# Recognition of MerP by a helical minibinder

The binder covers a largely helical patch of MerP, a protein from Bacteroidota, where hydrophobic side chains lie among charged ones. All structures and effects on binding described here are estimates from a prediction model, not measurements.

Target sequence: MVFICTALFFLPANVYGQKKKNEDTIKIKTSAICGMCKTRIEKAMAFEKGVKDVSLDDKTKVLTLVYKPSKTNPETLRNAVTKIGYDADDKPADPVAYDKLPPCCKKGNEAH

Starting binder, 66 residues: SMIEDFADELLQIAKDSESEEELERIIETLIMILLKVPLTPDERKSVRRHGNLVMGKLEDVHARAQ

The predicted pose of the binder on its target:
């Protein structure tokens, strides 16, 4: 017995019916420089309250966060990025946190 | 609890490790537990604390390799 009917609708229905979104997405431009920056940012933000998914694009340095708006908000999330030592859009990194970053996460390329 | 015992074992492995790859996999495992496993509030705090400690170890190992 063969299901030939209309595979063209099964995928969209299954994906769409997976979950109603009570989640929002934000993109934050960061000052990340190296792969350790990506790891550090992704792991730290994964532990942030209300965050459900994290991805930092290694080329653009843009951090994409999926979060629950009932538990957090964009300003809190940008603040969290600055508190781990990175710029978040137009918010500068906390200088104390920046000083504590590993050398490879600072302007090591410039220091050559 | 069983989750906390597992997290303790992962942390012990991390303390003895000098491999960035192994430490990254431990961190990814702890994140998967935090996101996928139903945890009590105390277990969630414990897993988060373990994750922060392993991240600190990874940063130390990475800095020494520079």
């Amino acid at each position: 017995m063969v299901f030939i009917c209309t595979a063209l609708f099964f995928l969209p229905a299954n994906v769409y019916g997976q979950k109603k979104k009570n989640e929002d997405t934000i993109k934050i431009k960061t000052s990340a420089i190296c792969g350790m920056c990506k790891t550090r940012i992704e792991k730290a933000m994964a532990f942030e309250k209300g965050v459900k998914d994290v991805s930092l694009d290694d080329k653009t340095k843009v951090l994409t966060l999926v979060y629950k708006p009932s538990k957090t908000n964009p300003e809190t999330l940008r603040n969290a990025v600055t508190k781990i030592g990175y710029d978040a859009d137009d918010k500068p990194a906390d200088p104390v946190a920046y000083d504590k970053l590993p050398p490879c996460c600072k302007k090591g390329n410039e220091a050559h | 609890s069983m989750i906390e015992d597992f997290a303790d074992e992962l942390l012990q492995i991390a303390k003895d490790s000098e491999s960035e790859e192994e430490l990254e996999r431990i961190i990814e495992t702890l994140i998967m537990i935090l996101l996928k496993v139903p945890l009590t509030p105390d277990e969630r705090k414990s897993v988060r604390r373990h994750g922060n400690l392993v991240m600190g170890k990874l940063e130390d190992v990475h800095a020494r390799a520079q």

The binder's second helix meets target K43, A46 and F47. Its third runs along target M36, T39, R40, K43 and F47. Each mutant is built on the incumbent, the best design so far, and compared with it. Mutations always belong to the binder.

## 1. N52I and M55S

In the third helix, N52 grazes target F47, while M55 lies across target T39, R40 and K43. The binder with both mutations is a weaker predicted hit than the incumbent, with no reliable placement. Serine cannot fill methionine's space, a plausible cost, though N52I may also contribute.

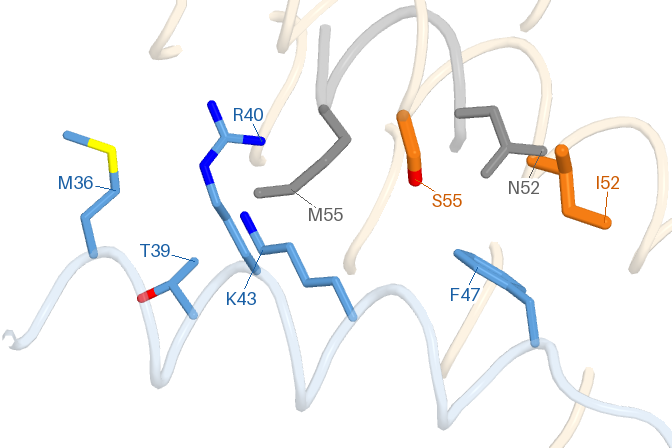
M55S and N52I near target M36, T39, R40, K43 and F47, with old side chains gray, new ones orange and target residues blue. In every panel, a dashed line is a polar contact in that particular model; the description keeps to bonds found in a majority of the models.

## 2. I27Q, G51Y and Q66M

I27 rests against target K43, G51 skims target F47, and terminal Q66 has no lasting partner. This variant is expected to bind more weakly than the incumbent. Its position is uncertain; lost hydrophobic contact at 27 or crowding at 51 could be responsible.

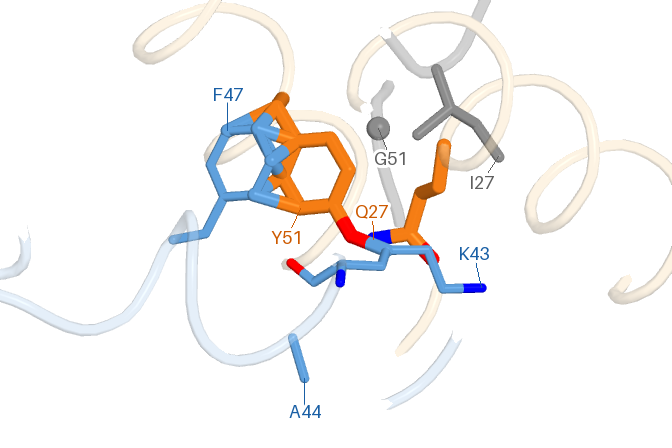
I27Q and G51Y near target K43, A44 and F47.

## 3. I31W

I31, in the second helix, nestles against target K43, A46 and F47. With tryptophan there, predicted affinity decreases, and no dependable arrangement emerges. The indole ring is probably too bulky for the site.

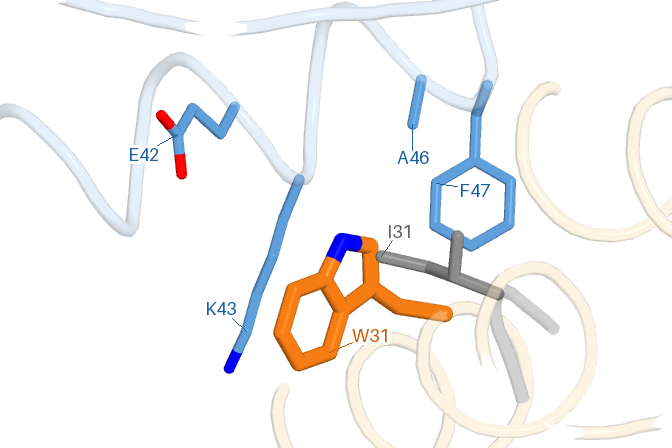
I31W beside target E42, K43, A46 and F47.

## 4. I31K

The same isoleucine, still against target K43, A46 and F47, becomes lysine. This is a weaker computed hit, again without a settled position. Lysine brings positive charge toward target K43; together with tryptophan's result, this suggests a preference for compact, nonpolar side chains.

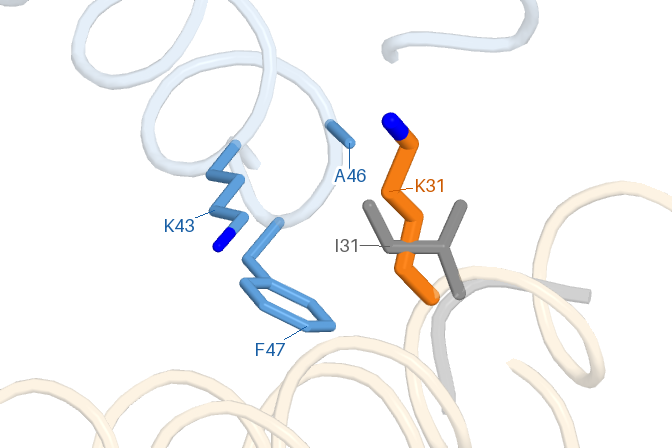
I31K beside target K43, A46 and F47.

## 5. E59Q

E59, in the third helix, forms a salt bridge with target R40. The E59Q variant is about level with the incumbent in modelled binding and is not kept.

Glutamine only brushes target R40 and K100. The binder shifts, losing a hydrogen bond from R48 to the backbone of target F47, while its E28 pairs with target K43. One salt bridge may compensate for the other.

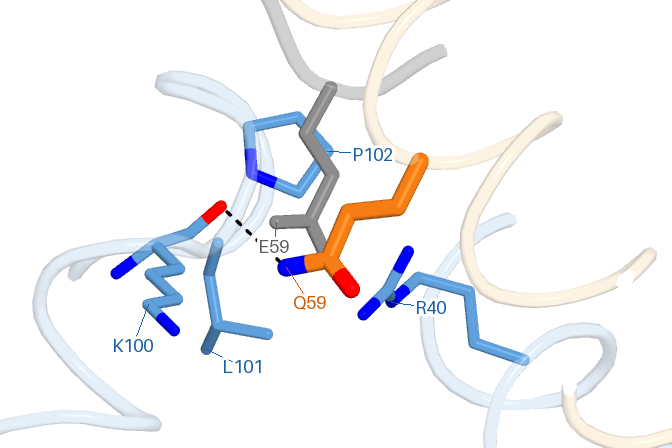
E59Q near target R40, K100, L101 and P102.

## 6. E28R

E28, in the second helix, makes only glancing contact with target K43. The E28R variant's predicted affinity increases greatly, and it becomes the incumbent.

Arginine forms a salt bridge with target E42, despite the like charge of nearby target K38. Binder E24 gains a hydrogen bond to target T39 and M55 reaches target M36, while I27 leaves target K43. Replacing an acid near target E42 with a complementary charge plausibly explains the gain.

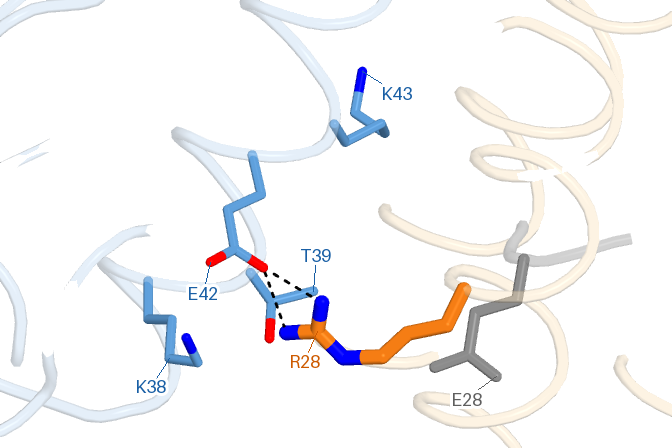
E28R among target K38, T39, E42 and K43.

## 7. E24R and G51L

E24 hydrogen-bonds to target T39, and G51 now just reaches target K43. The double mutant is a weaker predicted hit. It docks differently, with neither new residue holding a contact. Leucine may crowd a close approach that glycine allows, although the lost hydrogen bond could also matter.

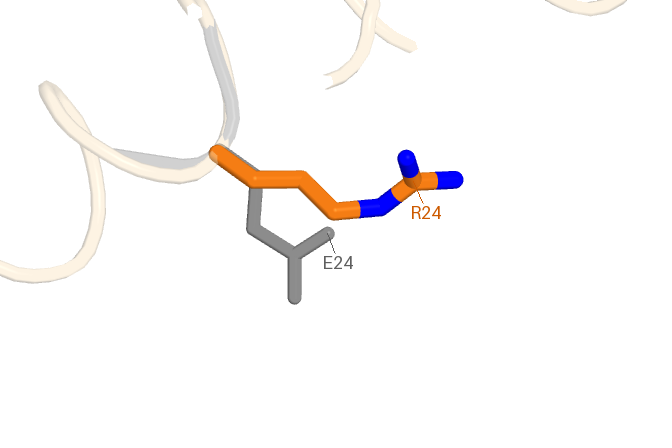
E24R, with the old binder laid onto the new pose and no target residue close enough to draw.

## 8. R44K

R44, in the third helix, lightly touches target A46 and F47. The R44K variant is a weaker binder by prediction. Lysine keeps the charge but has no persistent contact. Arginine's reach may help, though such faint contacts explain little.

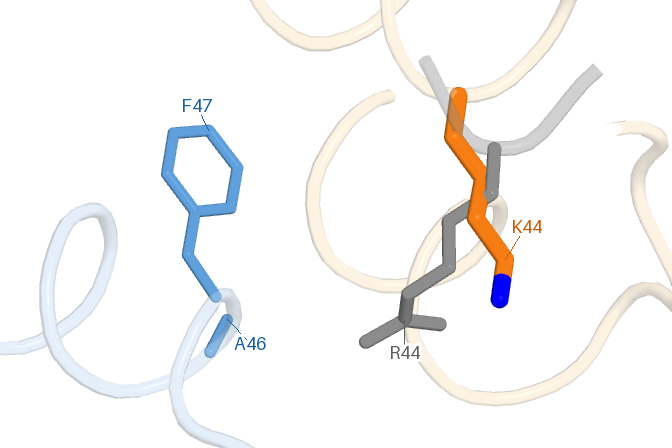
R44K near target A46 and F47.

## 9. R48E

R48 lies against the ring of target F47. With glutamate in its place, computed affinity falls sharply. The binder moves to a different position, where the new side chain has no partner. A short, negatively charged residue is probably a poor cover for an aromatic face.

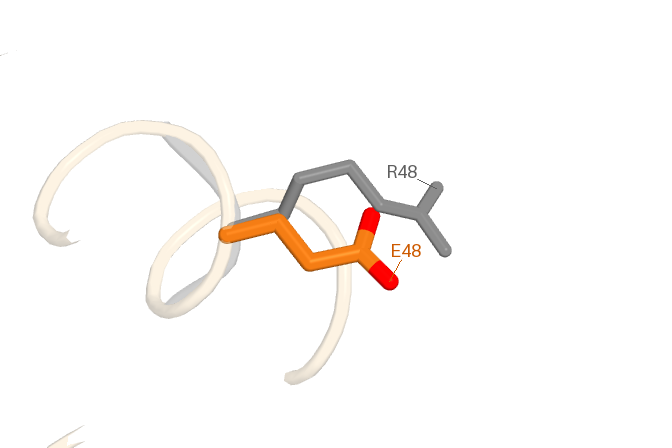
R48E, with the old binder laid onto the new pose and no target residue within drawing range.

## 10. L34K, R44D and R48K

L34 sits against target A46 and F47, R44 brushes both, and R48 covers the same ring. The triple mutant is a far weaker predicted hit and cannot be placed reliably. Disturbing so much around target F47 may be the cause, but no single mutation can be blamed.

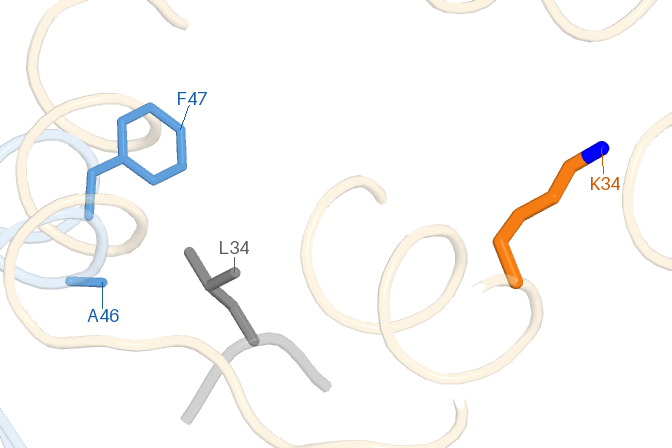
L34K near target A46 and F47, with the variant laid onto the earlier design's pose.

## 11. R48Y, M55Q and E59R

R48 contacts target F47, M55 spans target M36, T39, R40 and K43, and E59 bridges to target R40 while touching target P102. This variant is modelled as a weaker binder. It sits differently, and all three positions lose their partners. Repulsion between the new arginine and target R40 is one possible reason.

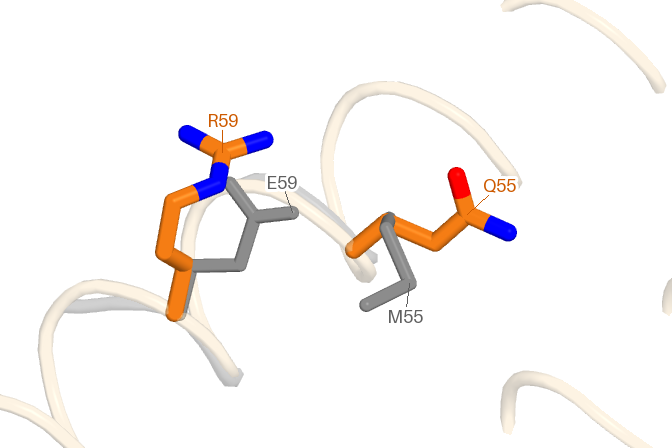
M55Q and E59R, with the old binder laid onto the new pose and no target residue near enough to draw.

## 12. R28Q and L35F

R28 pairs with target E42 near target K38, and L35 leans on target A46, V51 and K52. Predicted affinity is roughly maintained, so the incumbent stays.

Glutamine merely grazes target K43, while phenylalanine covers target A46 and strand residues K52, D53 and V54. The binder shifts, and its E24 trades target T39 for a salt bridge with target K43. The bridge to target E42 thus seems replaceable, perhaps because new contacts compensate or because removing the original acid matters in itself.

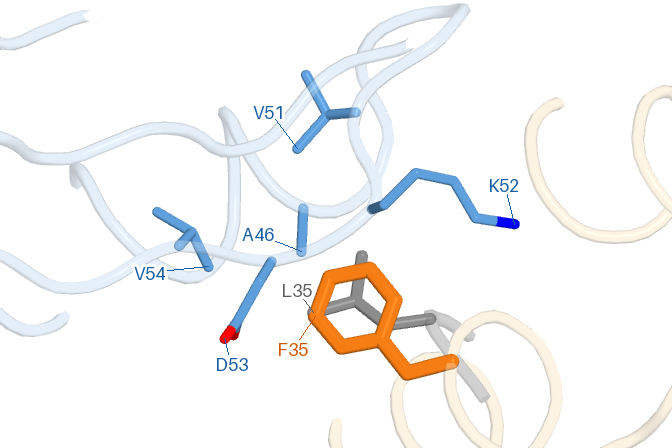
L35F against target A46, V51, K52, D53 and V54.

## 13. I31Q, M55Y and H62F

I31 touches target K43 and A46, M55 spans target M36 through K43, and H62 meets target M36 and C104. This mutant is a far weaker computed hit, with no trustworthy placement. A polar residue at 31 and a rigid ring at 55 may both fit badly, but the effects cannot be separated.

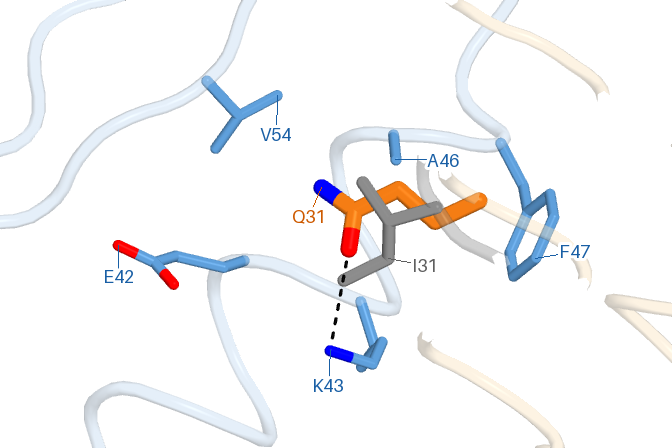
I31Q near target E42, K43, A46, F47 and V54.

## 14. E24R, L34S and Q66M

E24 hydrogen-bonds to target T39, L34 rests on target A46 and F47, and Q66 is free. This variant is predicted to bind far more strongly and becomes the incumbent.

Serine hydrogen-bonds to the backbone of target A46 and still touches target F47. R24 only skims target M36 and T39, and M66 stays unengaged. Binder I27, L35 and V47 gain contacts with target K43, D53 and F47, respectively. The backbone bond is an attractive explanation, but credit belongs to the set. E24R, also present in mutant 7, is evidently tolerable in this company.

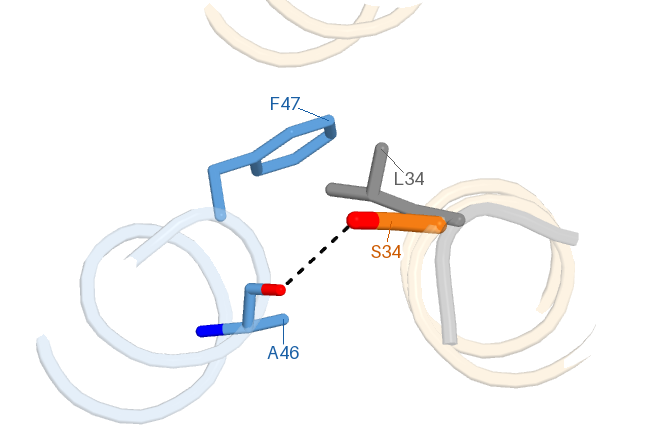
L34S beside target A46 and F47.

## 15. S34R and M66Q

S34 bonds to the backbone of target A46 and touches target F47; M66 has no stable contact. Predicted affinity increases, and this mutant becomes the incumbent.

Arginine hydrogen-bonds to the backbone of both target A46 and E48 while lying against target F47. Its long donor side chain probably suits the carbonyls exposed where the target helix ends. The restored Q66 remains free, making position 34 the likelier source, though it is not tested alone.

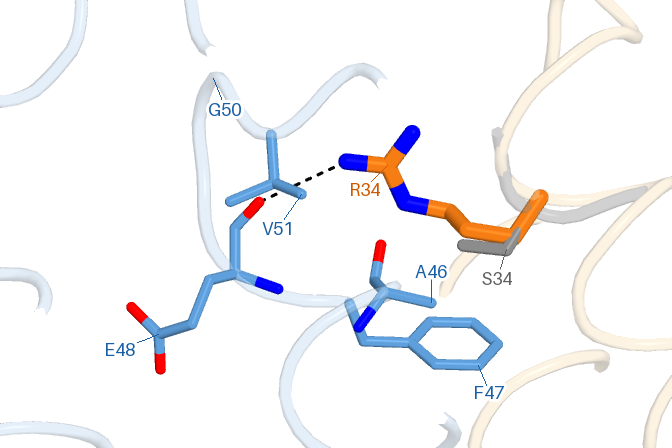
S34R near target A46, F47, E48, G50 and V51.

## 16. R34M, K36R and E59P

R34 holds the backbone of target A46 and E48, K36 has no regular partner, and E59 meets target R40 and P102. The mutant is a much weaker predicted hit. It docks elsewhere, with none of the new residues engaged. Methionine cannot make arginine's bonds, and proline both removes a salt bridge and may distort the third helix.

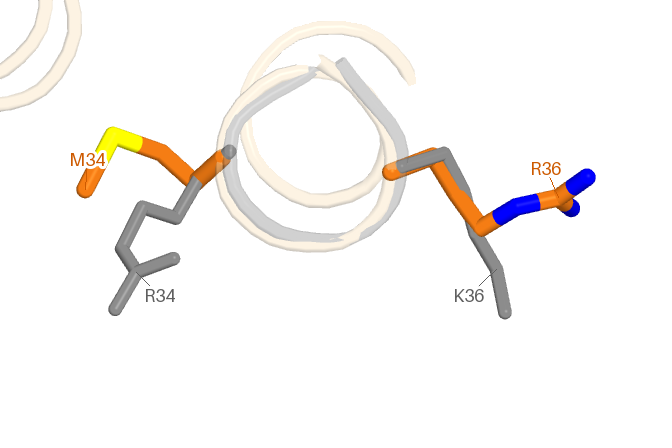
R34M and K36R, with the old binder laid onto the new pose and no target residue close enough to draw.

## 17. R34V and R48Q

R34 bonds to the backbone of target A46 and E48, and both arginines flank target F47. This variant's modelled binding is about the same as the incumbent's, and it is not kept.

Valine contacts target A46 and F47, glutamine stays on the ring, and binder R44 gains a hydrogen bond to the backbone of target F47. Neither arginine appears indispensable, perhaps because the ring stays covered and another donor steps in.

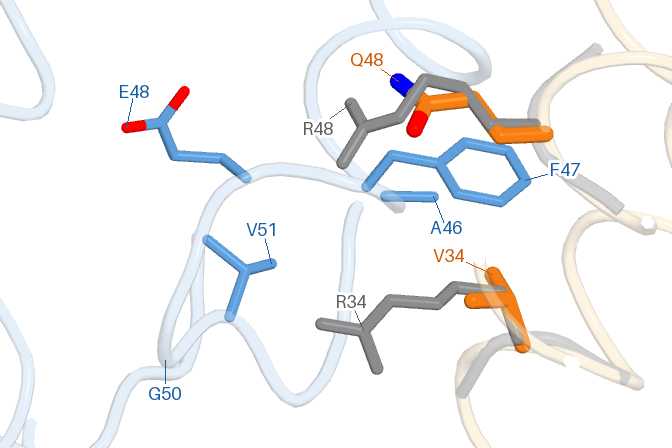
R34V and R48Q near target A46, F47, E48, G50 and V51.

## What MerP asks of a binder

The best design is mutant 15, which carries E24R, E28R and L34R relative to the start. It is predicted to bind far better, with a confidently modelled interface.

Final binder: SMIEDFADELLQIAKDSESEEELRRIIRTLIMIRLKVPLTPDERKSVRRHGNLVMGKLEDVHARAQ

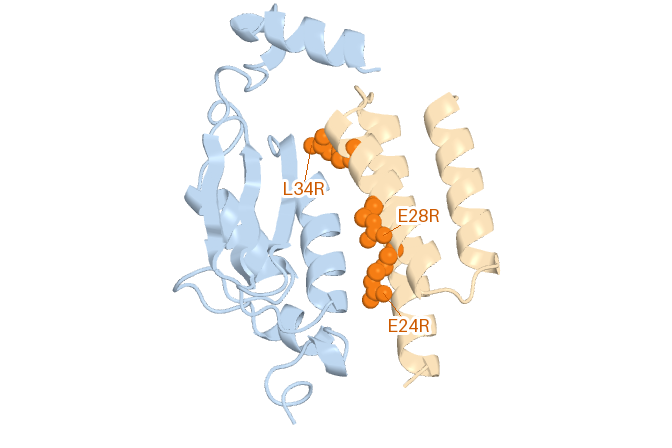
The final complex, with the target pale blue, the binder pale orange and side chains that differ from the start as orange spheres.

The predictions favor a hydrophobic center along the target helix: compact I31 against target K43 and A46, supported by I27 and L35, with flexible M55 and L58 toward target M36. Binder R34, V47 and R48 surround target F47.

At the edges, they favor arginine at 28, near target E42, and a hydrogen-bond donor at 34 for the target's exposed backbone. Glutamine at 28, valine at 34 and glutamine at 48 hold level in paired mutations. E59 complements target R40, though glutamine is tolerated.

The predictions disfavor tryptophan or lysine at 31, lysine at 44 and glutamate at 48. Enlarging G51, replacing M55 and putting proline or arginine at 59 also look unpromising, but that evidence comes only from combined mutations.